The target is a DUF4422 domain-containing protein from Burkholderiaceae.

Target sequence: MTNTRAANNSVQDSPWAAAFPAVLRSEVTVVTDLIRPSTATHPGSPVFVRGESLNIPYRIHHECDDTLFRRLNDAEADIYSCVLTRHHDGHVRQRHVGRLVTSPEPWIVPFVVHLCGEYVIEILAEIEASLPSMDQCVYGAFFRENPDFLKRTHDRMISYWDCYYRWLYKRKLDYVGFRVFEQFREWYVAG

Starting minibinder sequence: MKSKKEKINELIEFIYKNKKGAKLFREILFKHPPLPNPDEIIERLKKIFKKLGLSDIFYEIMKN

A model of the two together, with the target as the first chain:
Amino acid sequence: MTNTRAANNSVQDSPWAAAFPAVLRSEVTVVTDLIRPSTATHPGSPVFVRGESLNIPYRIHHECDDTLFRRLNDAEADIYSCVLTRHHDGHVRQRHVGRLVTSPEPWIVPFVVHLCGEYVIEILAEIEASLPSMDQCVYGAFFRENPDFLKRTHDRMISYWDCYYRWLYKRKLDYVGFRVFEQFREWYVAG
Amino acid sequence: MKSKKEKINELIEFIYKNKKGAKLFREILFKHPPLPNPDEIIERLKKIFKKLGLSDIFYEIMKN
């Protein structure tokens, strides 16, 4: 039995194991072996994805290795990109949400929606630009399954607008965040 | 007398009128978490104004 640091971060012990459906366990294990332990101890964000209870960790401090990323298969790469939407560097979060927004996979949706509560307005602009390409049925189903998560994310968006952006976007519809959440409300009610 | 929140908004608005300031502030938001309270935000803004050579303007805004 190995007692290495990698062995101690098995899928059962990694907080990222709980962020993805059980059916993805093999792919998640590959990704969690790339992720060194974080010292961050913030509570995660509970969500439901097609009846499965998941938990999205708050942040990851991780040195990205592009050579390892390029060797991942499609599902592994999508999982790694989901993890990196929680990266401490906003440029990393922005790049990886851009890779994920067009995916129809239900387990990707919470990571994209989580970023709609961002203080980095450029991330919200990326999501707004992608709205026509996002799968409204999959997103709507997620919202109906997760009204508390959607409300908390909406409230966080409002708080950051009020703090950082209201001086420029004084009317709510001038601000990208309110436009994104209005679209989400329409998808929510359409089902 | 203006609230801390109103002063923060004025400081941010002033930074955005300065091309170097706007770029610096955007990078700070990209690279660092949002600060949890107004006093910490004000202290971050003070350091930004000092780096831009605008400390006199910072204190003028904070005075009122």
């Amino acid at each position: 039995m190995t007692n290495t640091r990698a062995a101690n971060n098995s899928v059962q012990d990694s907080p990222w194991a709980a962020a993805f459906p059980a059916v993805l366990r093999s792919e998640v294990t590959v990704v969690t072996d790339l992720i060194r332990p974080s010292t961050a101890t913030h509570p995660g964000s509970p969500v439901f994805v097609r009846g499965e209870s998941l938990n999205i960790p708050y942040r990851i401090h991780h040195e990205c290795d592009d050579t390892l990323f390029r060797r991942l298969n499609d599902a592994e790469a999508d999982i790694y990109s989901c993890v990196l939407t929680r990266h401490h560097d906003g440029h990393v979060r922005q790049r990886h949400v851009g890779r994920l927004v067009t995916s129809p996979e239900p387990w990707i949706v919470p990571f994209v929606v989580h970023l709609c509560g961002e203080y980095v307005i450029e991330i919200l602009a990326e999501i707004e630009a992608s709205l026509p390409s996002m799968d409204q049925c999959v997103y709507g189903a997620f919202f109906r399954e997760n009204p508390d998560f959607l409300k908390r994310t909406h409230d966080r968006m409002i708080s950051y607008w009020d703090c950082y952006y209201r001086w420029l976007y004084k009317r709510k519809l001038d601000y990208v965040g309110f436009r994104v959440f209005e679209q989400f409300r329409e998808w929510y009610v359409a089902g | 007398m203006k609230s801390k929140k109103e002063k923060i908004n004025e400081l941010i608005e002033f930074i955005y009128k300065n091309k170097k300031g706007a770029k610096l502030f955007r990078e700070i938001l990209f690279k660092h978490p949002p600060l949890p309270n107004p006093d910490e935000i004000i202290e971050r803004l003070k350091k930004i104004f000092k780096k831009l050579g605008l400390s006199d303007i910072f204190y003028e805004i904070m005075k009122n």

All structures and binding effects described here are inferred by computation, not observed in experiments.

## Design 1: Glu13 to Arg

Glu13, in the binder's first helix, rests against the target's Trp167. Changing it to Arg leaves predicted affinity about the same. Arg13 rests on the same ring, which suggests that charge matters little between these two long side chains. The starting sequence remains the best design so far.

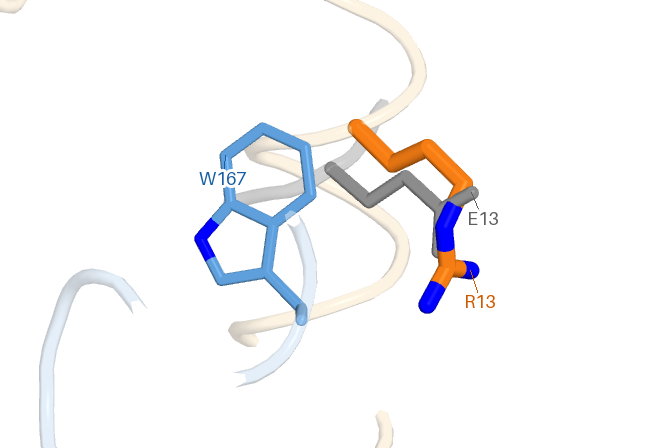
Glu13 to Arg beside Trp167, with the old side chain gray, the new one orange and target residues blue. Only one of the repeated predictions is pictured each time, with dashes for its possible hydrogen bonds; the text goes by what most predictions agree on, which may be fewer bonds.

## Design 2: Glu13 to Ala and Leu35 to Ile

Glu13 on the target's Trp167 now becomes Ala, while Leu35, a binder loop residue that grazes the target's Tyr164, becomes Ile. Predicted affinity rises, and both substitutions are carried forward.

Ala13 still touches Trp167, and Ile35 brushes the target's Tyr58 and Tyr160. The binder's Asn9 gains hydrogen bonds to the target backbone at Cys163 and Arg166. A smaller residue at 13 may let the helix settle closer, though neither substitution is tested alone.

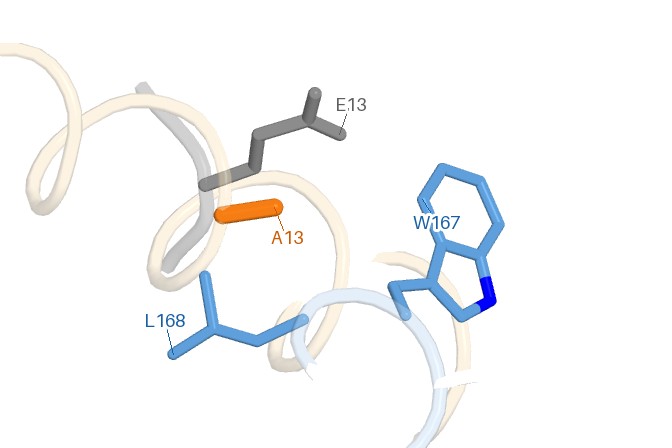
Glu13 to Ala, with the target's Trp167 and Leu168.

## Design 3: Asn9 to Gln and Ile35 to Ala

The binder's Asn9 lies against Trp167 and hydrogen bonds to the target backbone at Asp162, Cys163, Arg166 and Trp167. It becomes Gln, and the lightly engaged Ile35 becomes Ala. This design is expected to be a weaker binder, so it is set aside.

Gln9 keeps the ring contact but loses the hydrogen bonds, while Ala35 just reaches the target's Tyr164. Gln's extra carbon probably misplaces its amide, although Ala35 could also contribute.

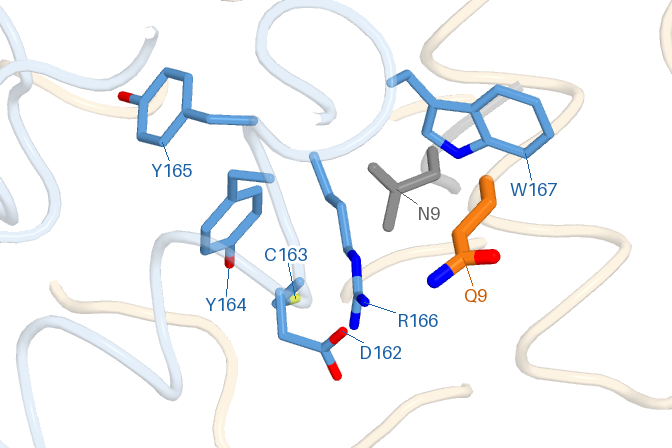
Asn9 to Gln, with target residues Asp162 through Trp167.

## Design 4: Pro36 to Val

Pro36, in the binder's loop, contacts the target's Tyr119 and Tyr164. With Val there, predicted affinity holds steady, and Pro stays. The binder shifts, bringing Val36 against the target's Tyr160 and Cys163. The binder's Ile12 and Tyr16 gain contact with Trp167 while Asn9 loses some hydrogen bonds, so gains and losses may cancel.

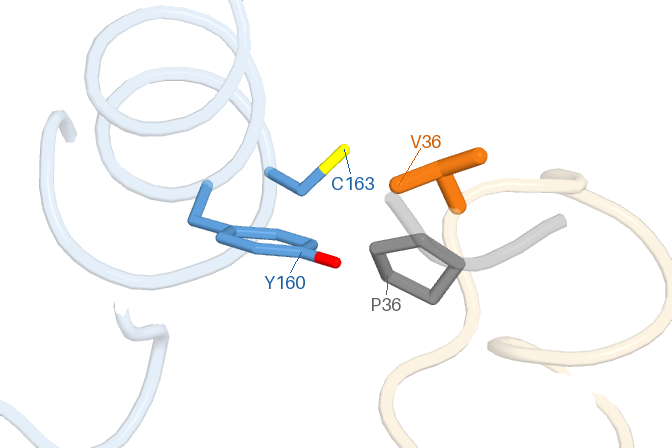
Pro36 to Val near the target's Tyr160 and Cys163, with the old binder overlaid on the new pose.

## Design 5: Ile35 to Trp

The binder's Ile35, which only skims the target's Tyr58 and Tyr160, becomes Trp. Predicted affinity is essentially unchanged, and Ile is retained. The large ring finds no lasting contact with the target, so its extra surface apparently goes unused.

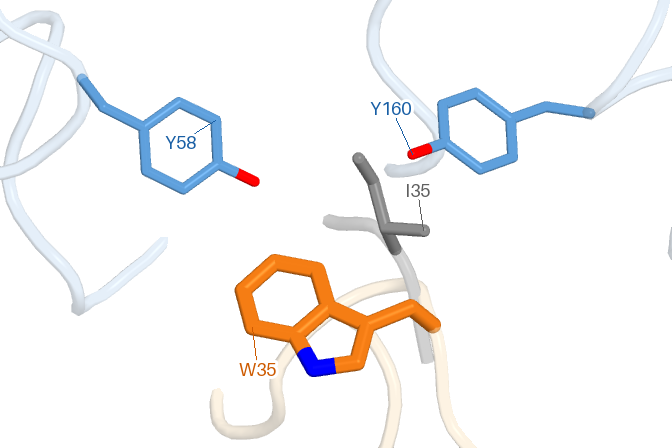
Ile35 to Trp, with the target's Tyr58 and Tyr160.

## Design 6: Tyr16 to His

Tyr16, in the binder's first helix, leans on the target's Leu168. Replacing it with His gives what is expected to be a stronger binder, and this becomes the best design so far.

His16 keeps the Leu168 contact. In the second helix, Arg26 gains a hydrogen bond to the target's Tyr165, and Leu29 meets the target's Tyr164. The smaller ring may let both helices seat more comfortably.

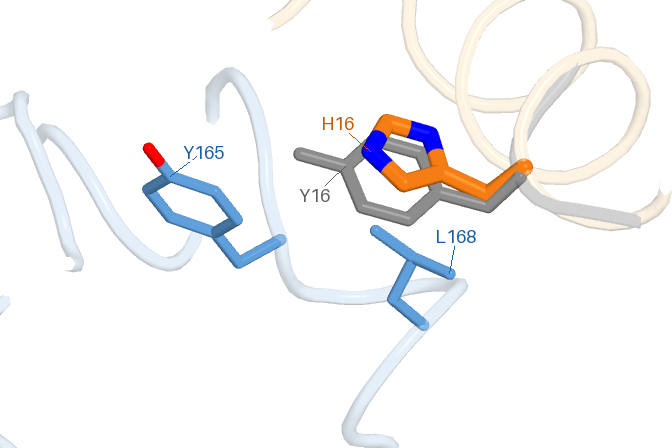
Tyr16 to His, with the target's Tyr165 and Leu168.

## Design 7: Glu27 to Tyr and Leu29 to Trp

In the binder's second helix, Glu27 hydrogen bonds to the target's His91, and Leu29 sits against the target's Tyr119 and Tyr164. They become Tyr and Trp, respectively. Predicted affinity falls sharply, and the pair is dropped.

No reliable bound arrangement emerges, so the new contacts are unknown. Crowding by the larger rings is plausible, but neither substitution can be singled out.

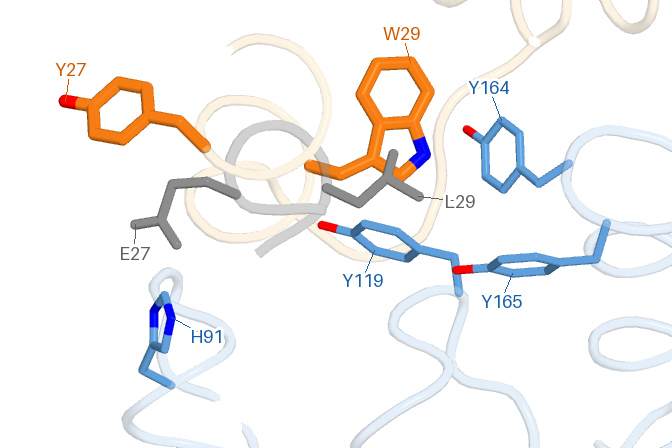
Leu29 to Trp and Glu27 to Tyr, with the target's His91, Tyr119, Tyr164 and Tyr165.

## Design 8: Lys31 to Tyr

Lys31, at the end of the binder's second helix, forms a salt bridge with the target's Asp89. The Tyr version is expected to be a much weaker binder, so Lys stays. Tyr31 touches Asp89 and the target's His91, but a neutral ring cannot replace the charge pairing, which is the likely cost.

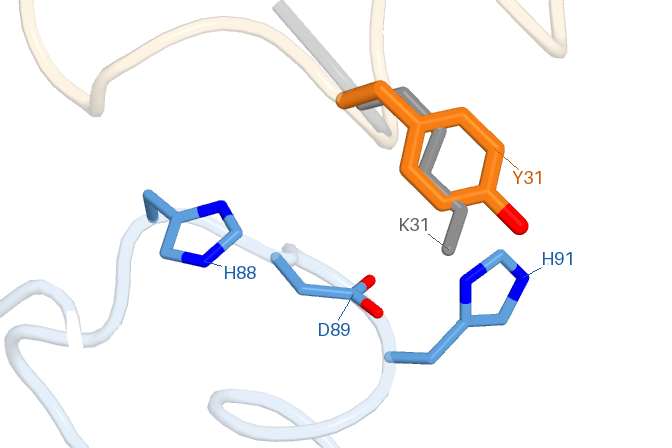
Lys31 to Tyr, with the target's His88, Asp89 and His91.

## Design 9: His32 to Met

The binder's loop residue His32 hydrogen bonds through its backbone to the target's Tyr119. When it becomes Met, predicted affinity rises, and Met32 joins the best design so far.

The backbone bond survives the change of side chain. Nearby, the binder's Pro34 gains contact with the target's Tyr58 and trades its packing on Tyr160 for a backbone hydrogen bond. The benefit may therefore come indirectly, from how the loop sits.

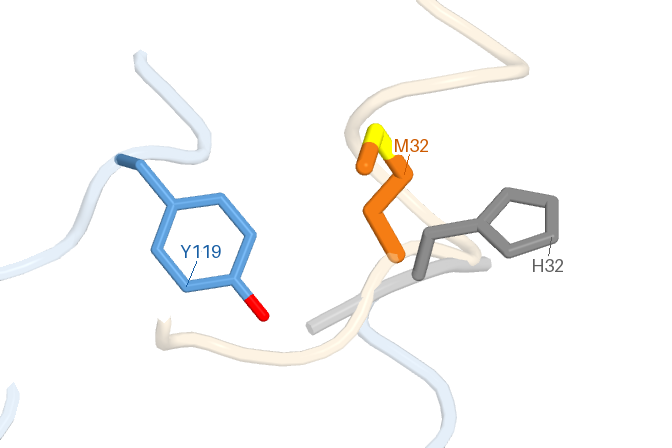
His32 to Met, with the target's Tyr119.

## Design 10: Asn9 to His

The binder's Asn9, with its hydrogen bonds to the target backbone around Trp167, becomes His. Predicted affinity drops steeply, and Asn is kept. His9 retains only the bond to the target's Asp162 and leaves Trp167. A rigid ring probably cannot match the reach and geometry of Asn's compact amide.

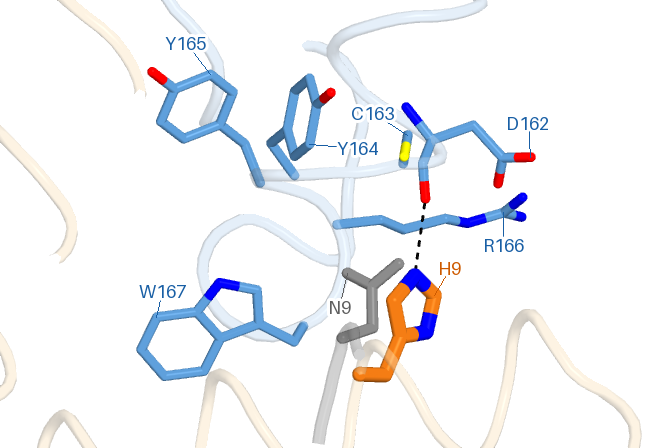
Asn9 to His, with target residues Asp162 through Trp167.

## Design 11: Ile12 to Val

Ile12, in the binder's first helix, sits against the target's Tyr164. Shortening it to Val yields what is expected to be a weaker binder, which is not pursued. Val12 contacts the target's Tyr165 instead, and the binder's Leu29 makes the same switch. Removing a methyl group seems enough to disturb the hydrophobic fit around Tyr164.

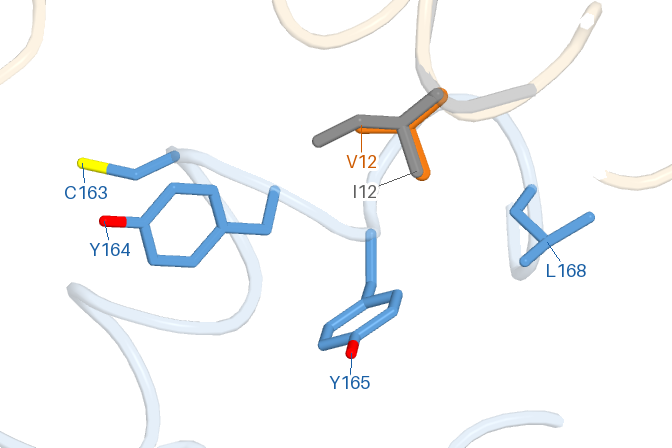
Ile12 to Val, with the target's Cys163, Tyr164, Tyr165 and Leu168.

## Design 12: Ile35 to Asp

The binder's Ile35, now in glancing contact with only the target's Tyr160, becomes Asp. There is little change in predicted affinity, so Ile remains. Asp35 hydrogen bonds to Tyr160, but the binder's Pro34 loses its own bond to that residue, which looks like an even trade.

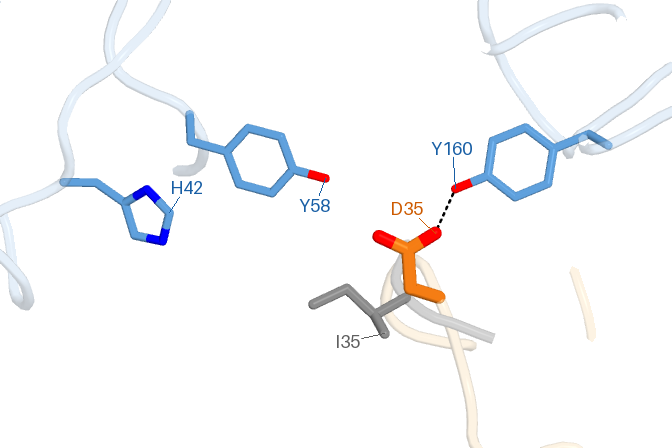
Ile35 to Asp, with the target's His42, Tyr58 and Tyr160.

## Design 13: Ile12 to Leu and Ile35 to Asp

The binder's Ile12, on the target's Tyr164, becomes Leu, and Ile35, beside Tyr160, again becomes Asp. Together they make predicted affinity fall a long way, and neither is adopted.

In a shifted pose, Leu12 touches Tyr164 and Trp167, while Asp35 forms salt bridges with the target's Arg86 and Arg156. The binder's Asn9 loses its bond to Arg166, and His16 leaves Leu168. Since Asp35 alone is neutral, Leu12 or the combination is probably responsible. New salt bridges do not guarantee a better interface.

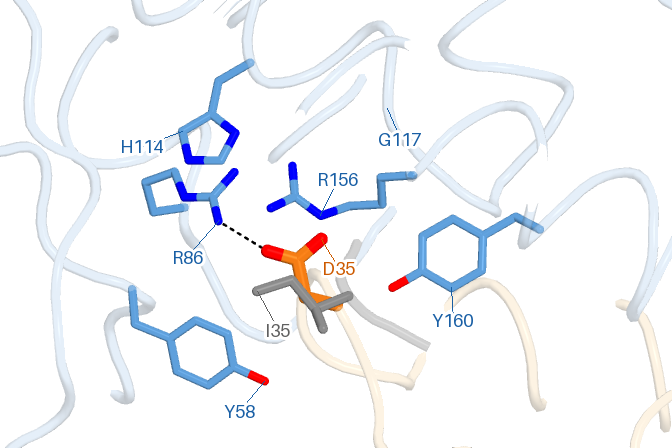
Ile35 to Asp near the target's Tyr58, Arg86, Arg156 and Tyr160, with the old binder overlaid on the new pose.

## Design 14: Ile41 to Gly

Ile41 reaches from the binder's third helix to the target's Tyr164. With Gly in its place, the design is expected to be a far weaker binder, and Ile stays. Gly41 makes no consistent target contact. It removes hydrophobic cover from Tyr164 and, being flexible, may also destabilize the helix.

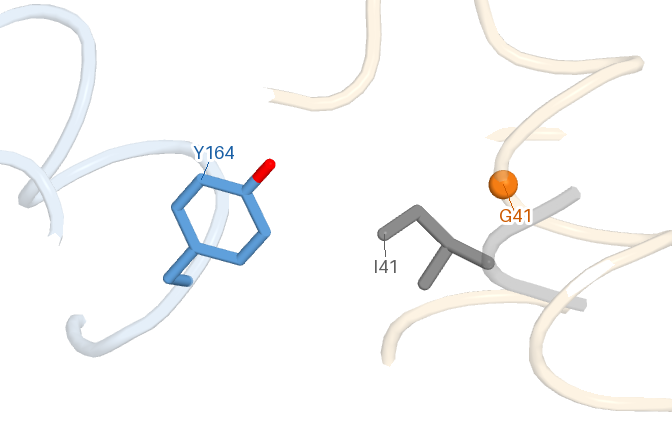
Ile41 to Gly, with the target's Tyr164.

## Design 15: Ala13 to Lys

The binder's Ala13, tucked against the target's Trp167, becomes Lys. Predicted affinity falls markedly, so Ala is kept.

Lys13 still touches Trp167 but comes close to the target's Lys170, another positive charge, and the binder's Asn9 loses its bond to Arg166. Repulsion may contribute, but Arg was no worse than Glu here in the starting design, so size is the more consistent explanation.

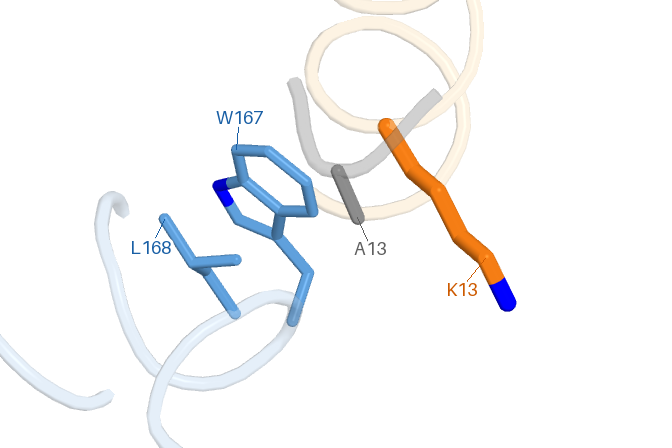
Ala13 to Lys, with the target's Trp167 and Leu168.

## Design 16: Lys5 to Arg

Lys5, early in the binder's first helix, forms a salt bridge with the target's Asp162. Substituting Arg sends predicted affinity sharply down, and Lys remains. Arg5 lies against the target's Cys163 and makes no salt bridge. The charge is the same, but the broader tip apparently cannot take up Lys's position.

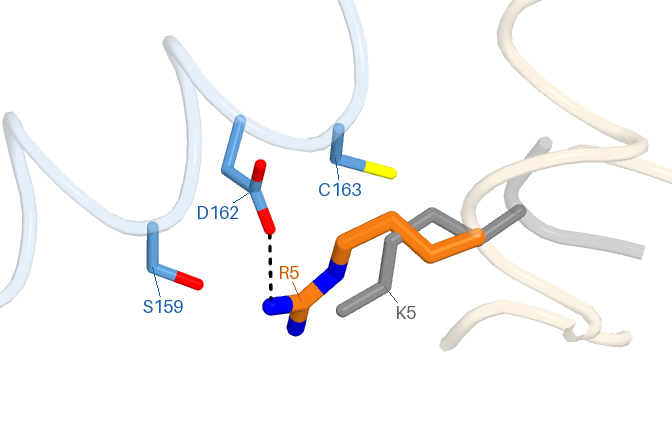
Lys5 to Arg, with the target's Ser159, Asp162 and Cys163.

## Design 17: Asn9 to His and Ile12 to Leu

The binder's Asn9, bonded to the target backbone, becomes His, and Ile12, on the target's Tyr164, becomes Leu. The result is expected to be a weaker binder and is set aside.

His9 again bonds only to Asp162, though it now touches Trp167, and Leu12 contacts Tyr164 and Trp167. The decline is milder than with His9 alone, so Leu12's effect seems to depend on its neighbors.

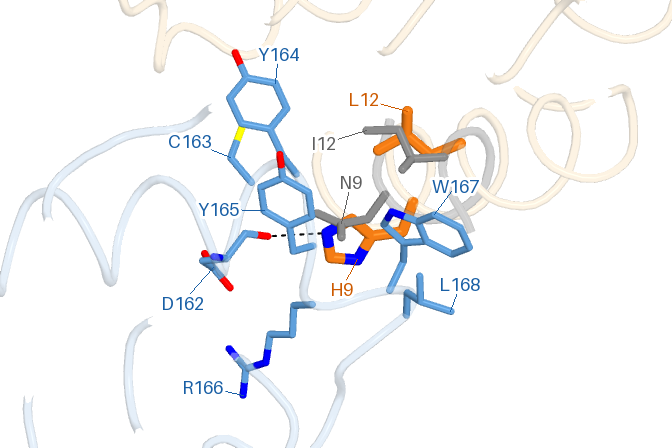
Asn9 to His and Ile12 to Leu, with target residues Asp162 through Leu168.

## Design 18: Ala13 to Ile

The binder's Ala13, on the target's Trp167, becomes Ile. Predicted affinity falls steeply, and Ala stays. Ile13 keeps the ring contact, but Asn9 loses its bonds to the target backbone at Asp162, Cys163 and Arg166. Even uncharged bulk appears to hold the helix away.

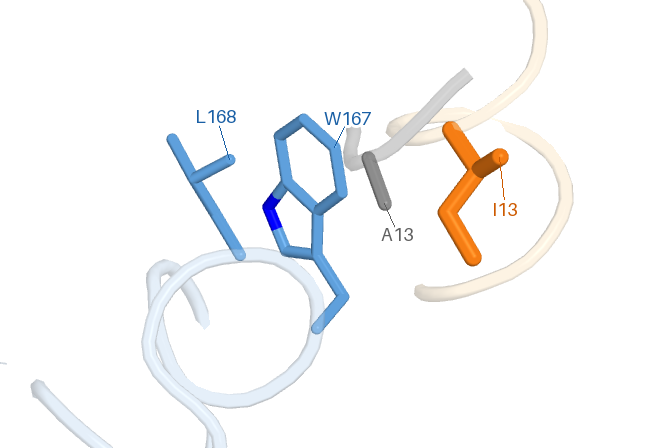
Ala13 to Ile, with the target's Trp167 and Leu168.

## The best design and what this target wants

Design 9 is the best overall, carrying Glu13 to Ala, Tyr16 to His, His32 to Met and Leu35 to Ile. It is expected to be a much stronger binder than the starting design, and its interface is modelled with confidence.

Final sequence: MKSKKEKINELIAFIHKNKKGAKLFREILFKMPPIPNPDEIIERLKKIFKKLGLSDIFYEIMKN

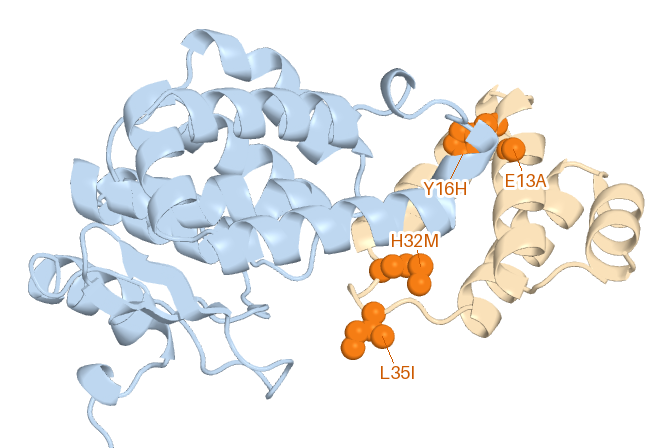
The final complex, with the target pale blue, the binder pale orange and the substituted side chains as orange spheres.

The predictions favor a first helix fitted closely to the target's Asp162 through Leu168. That means Asn9 for backbone hydrogen bonds, a small Ala13 against Trp167, and His over Tyr at 16, beside Leu168. Hydrophobic Ile12, Leu29 and Ile41 on the binder cover the target's Tyr164.

They also favor keeping the binder's Lys5 and Lys31 paired with the target's Asp162 and Asp89. In the second helix, Arg26 pairs with the target's Glu122, Glu27 bonds to His91, and Phe30 lies against Gly90, His91, Val120 and Glu122, though these are not tested individually. In the binder's loop, Met is preferred to His at 32 and Pro34 meets the target's Tyr58, Tyr119 and Tyr160, while positions 35 and 36 tolerate the single substitutions tried.

The changes to avoid, by these predictions, are adding bulk at 13, replacing Asn9 or either paired lysine, trimming Ile12 or Ile41, and placing large rings at 27 and 29 together.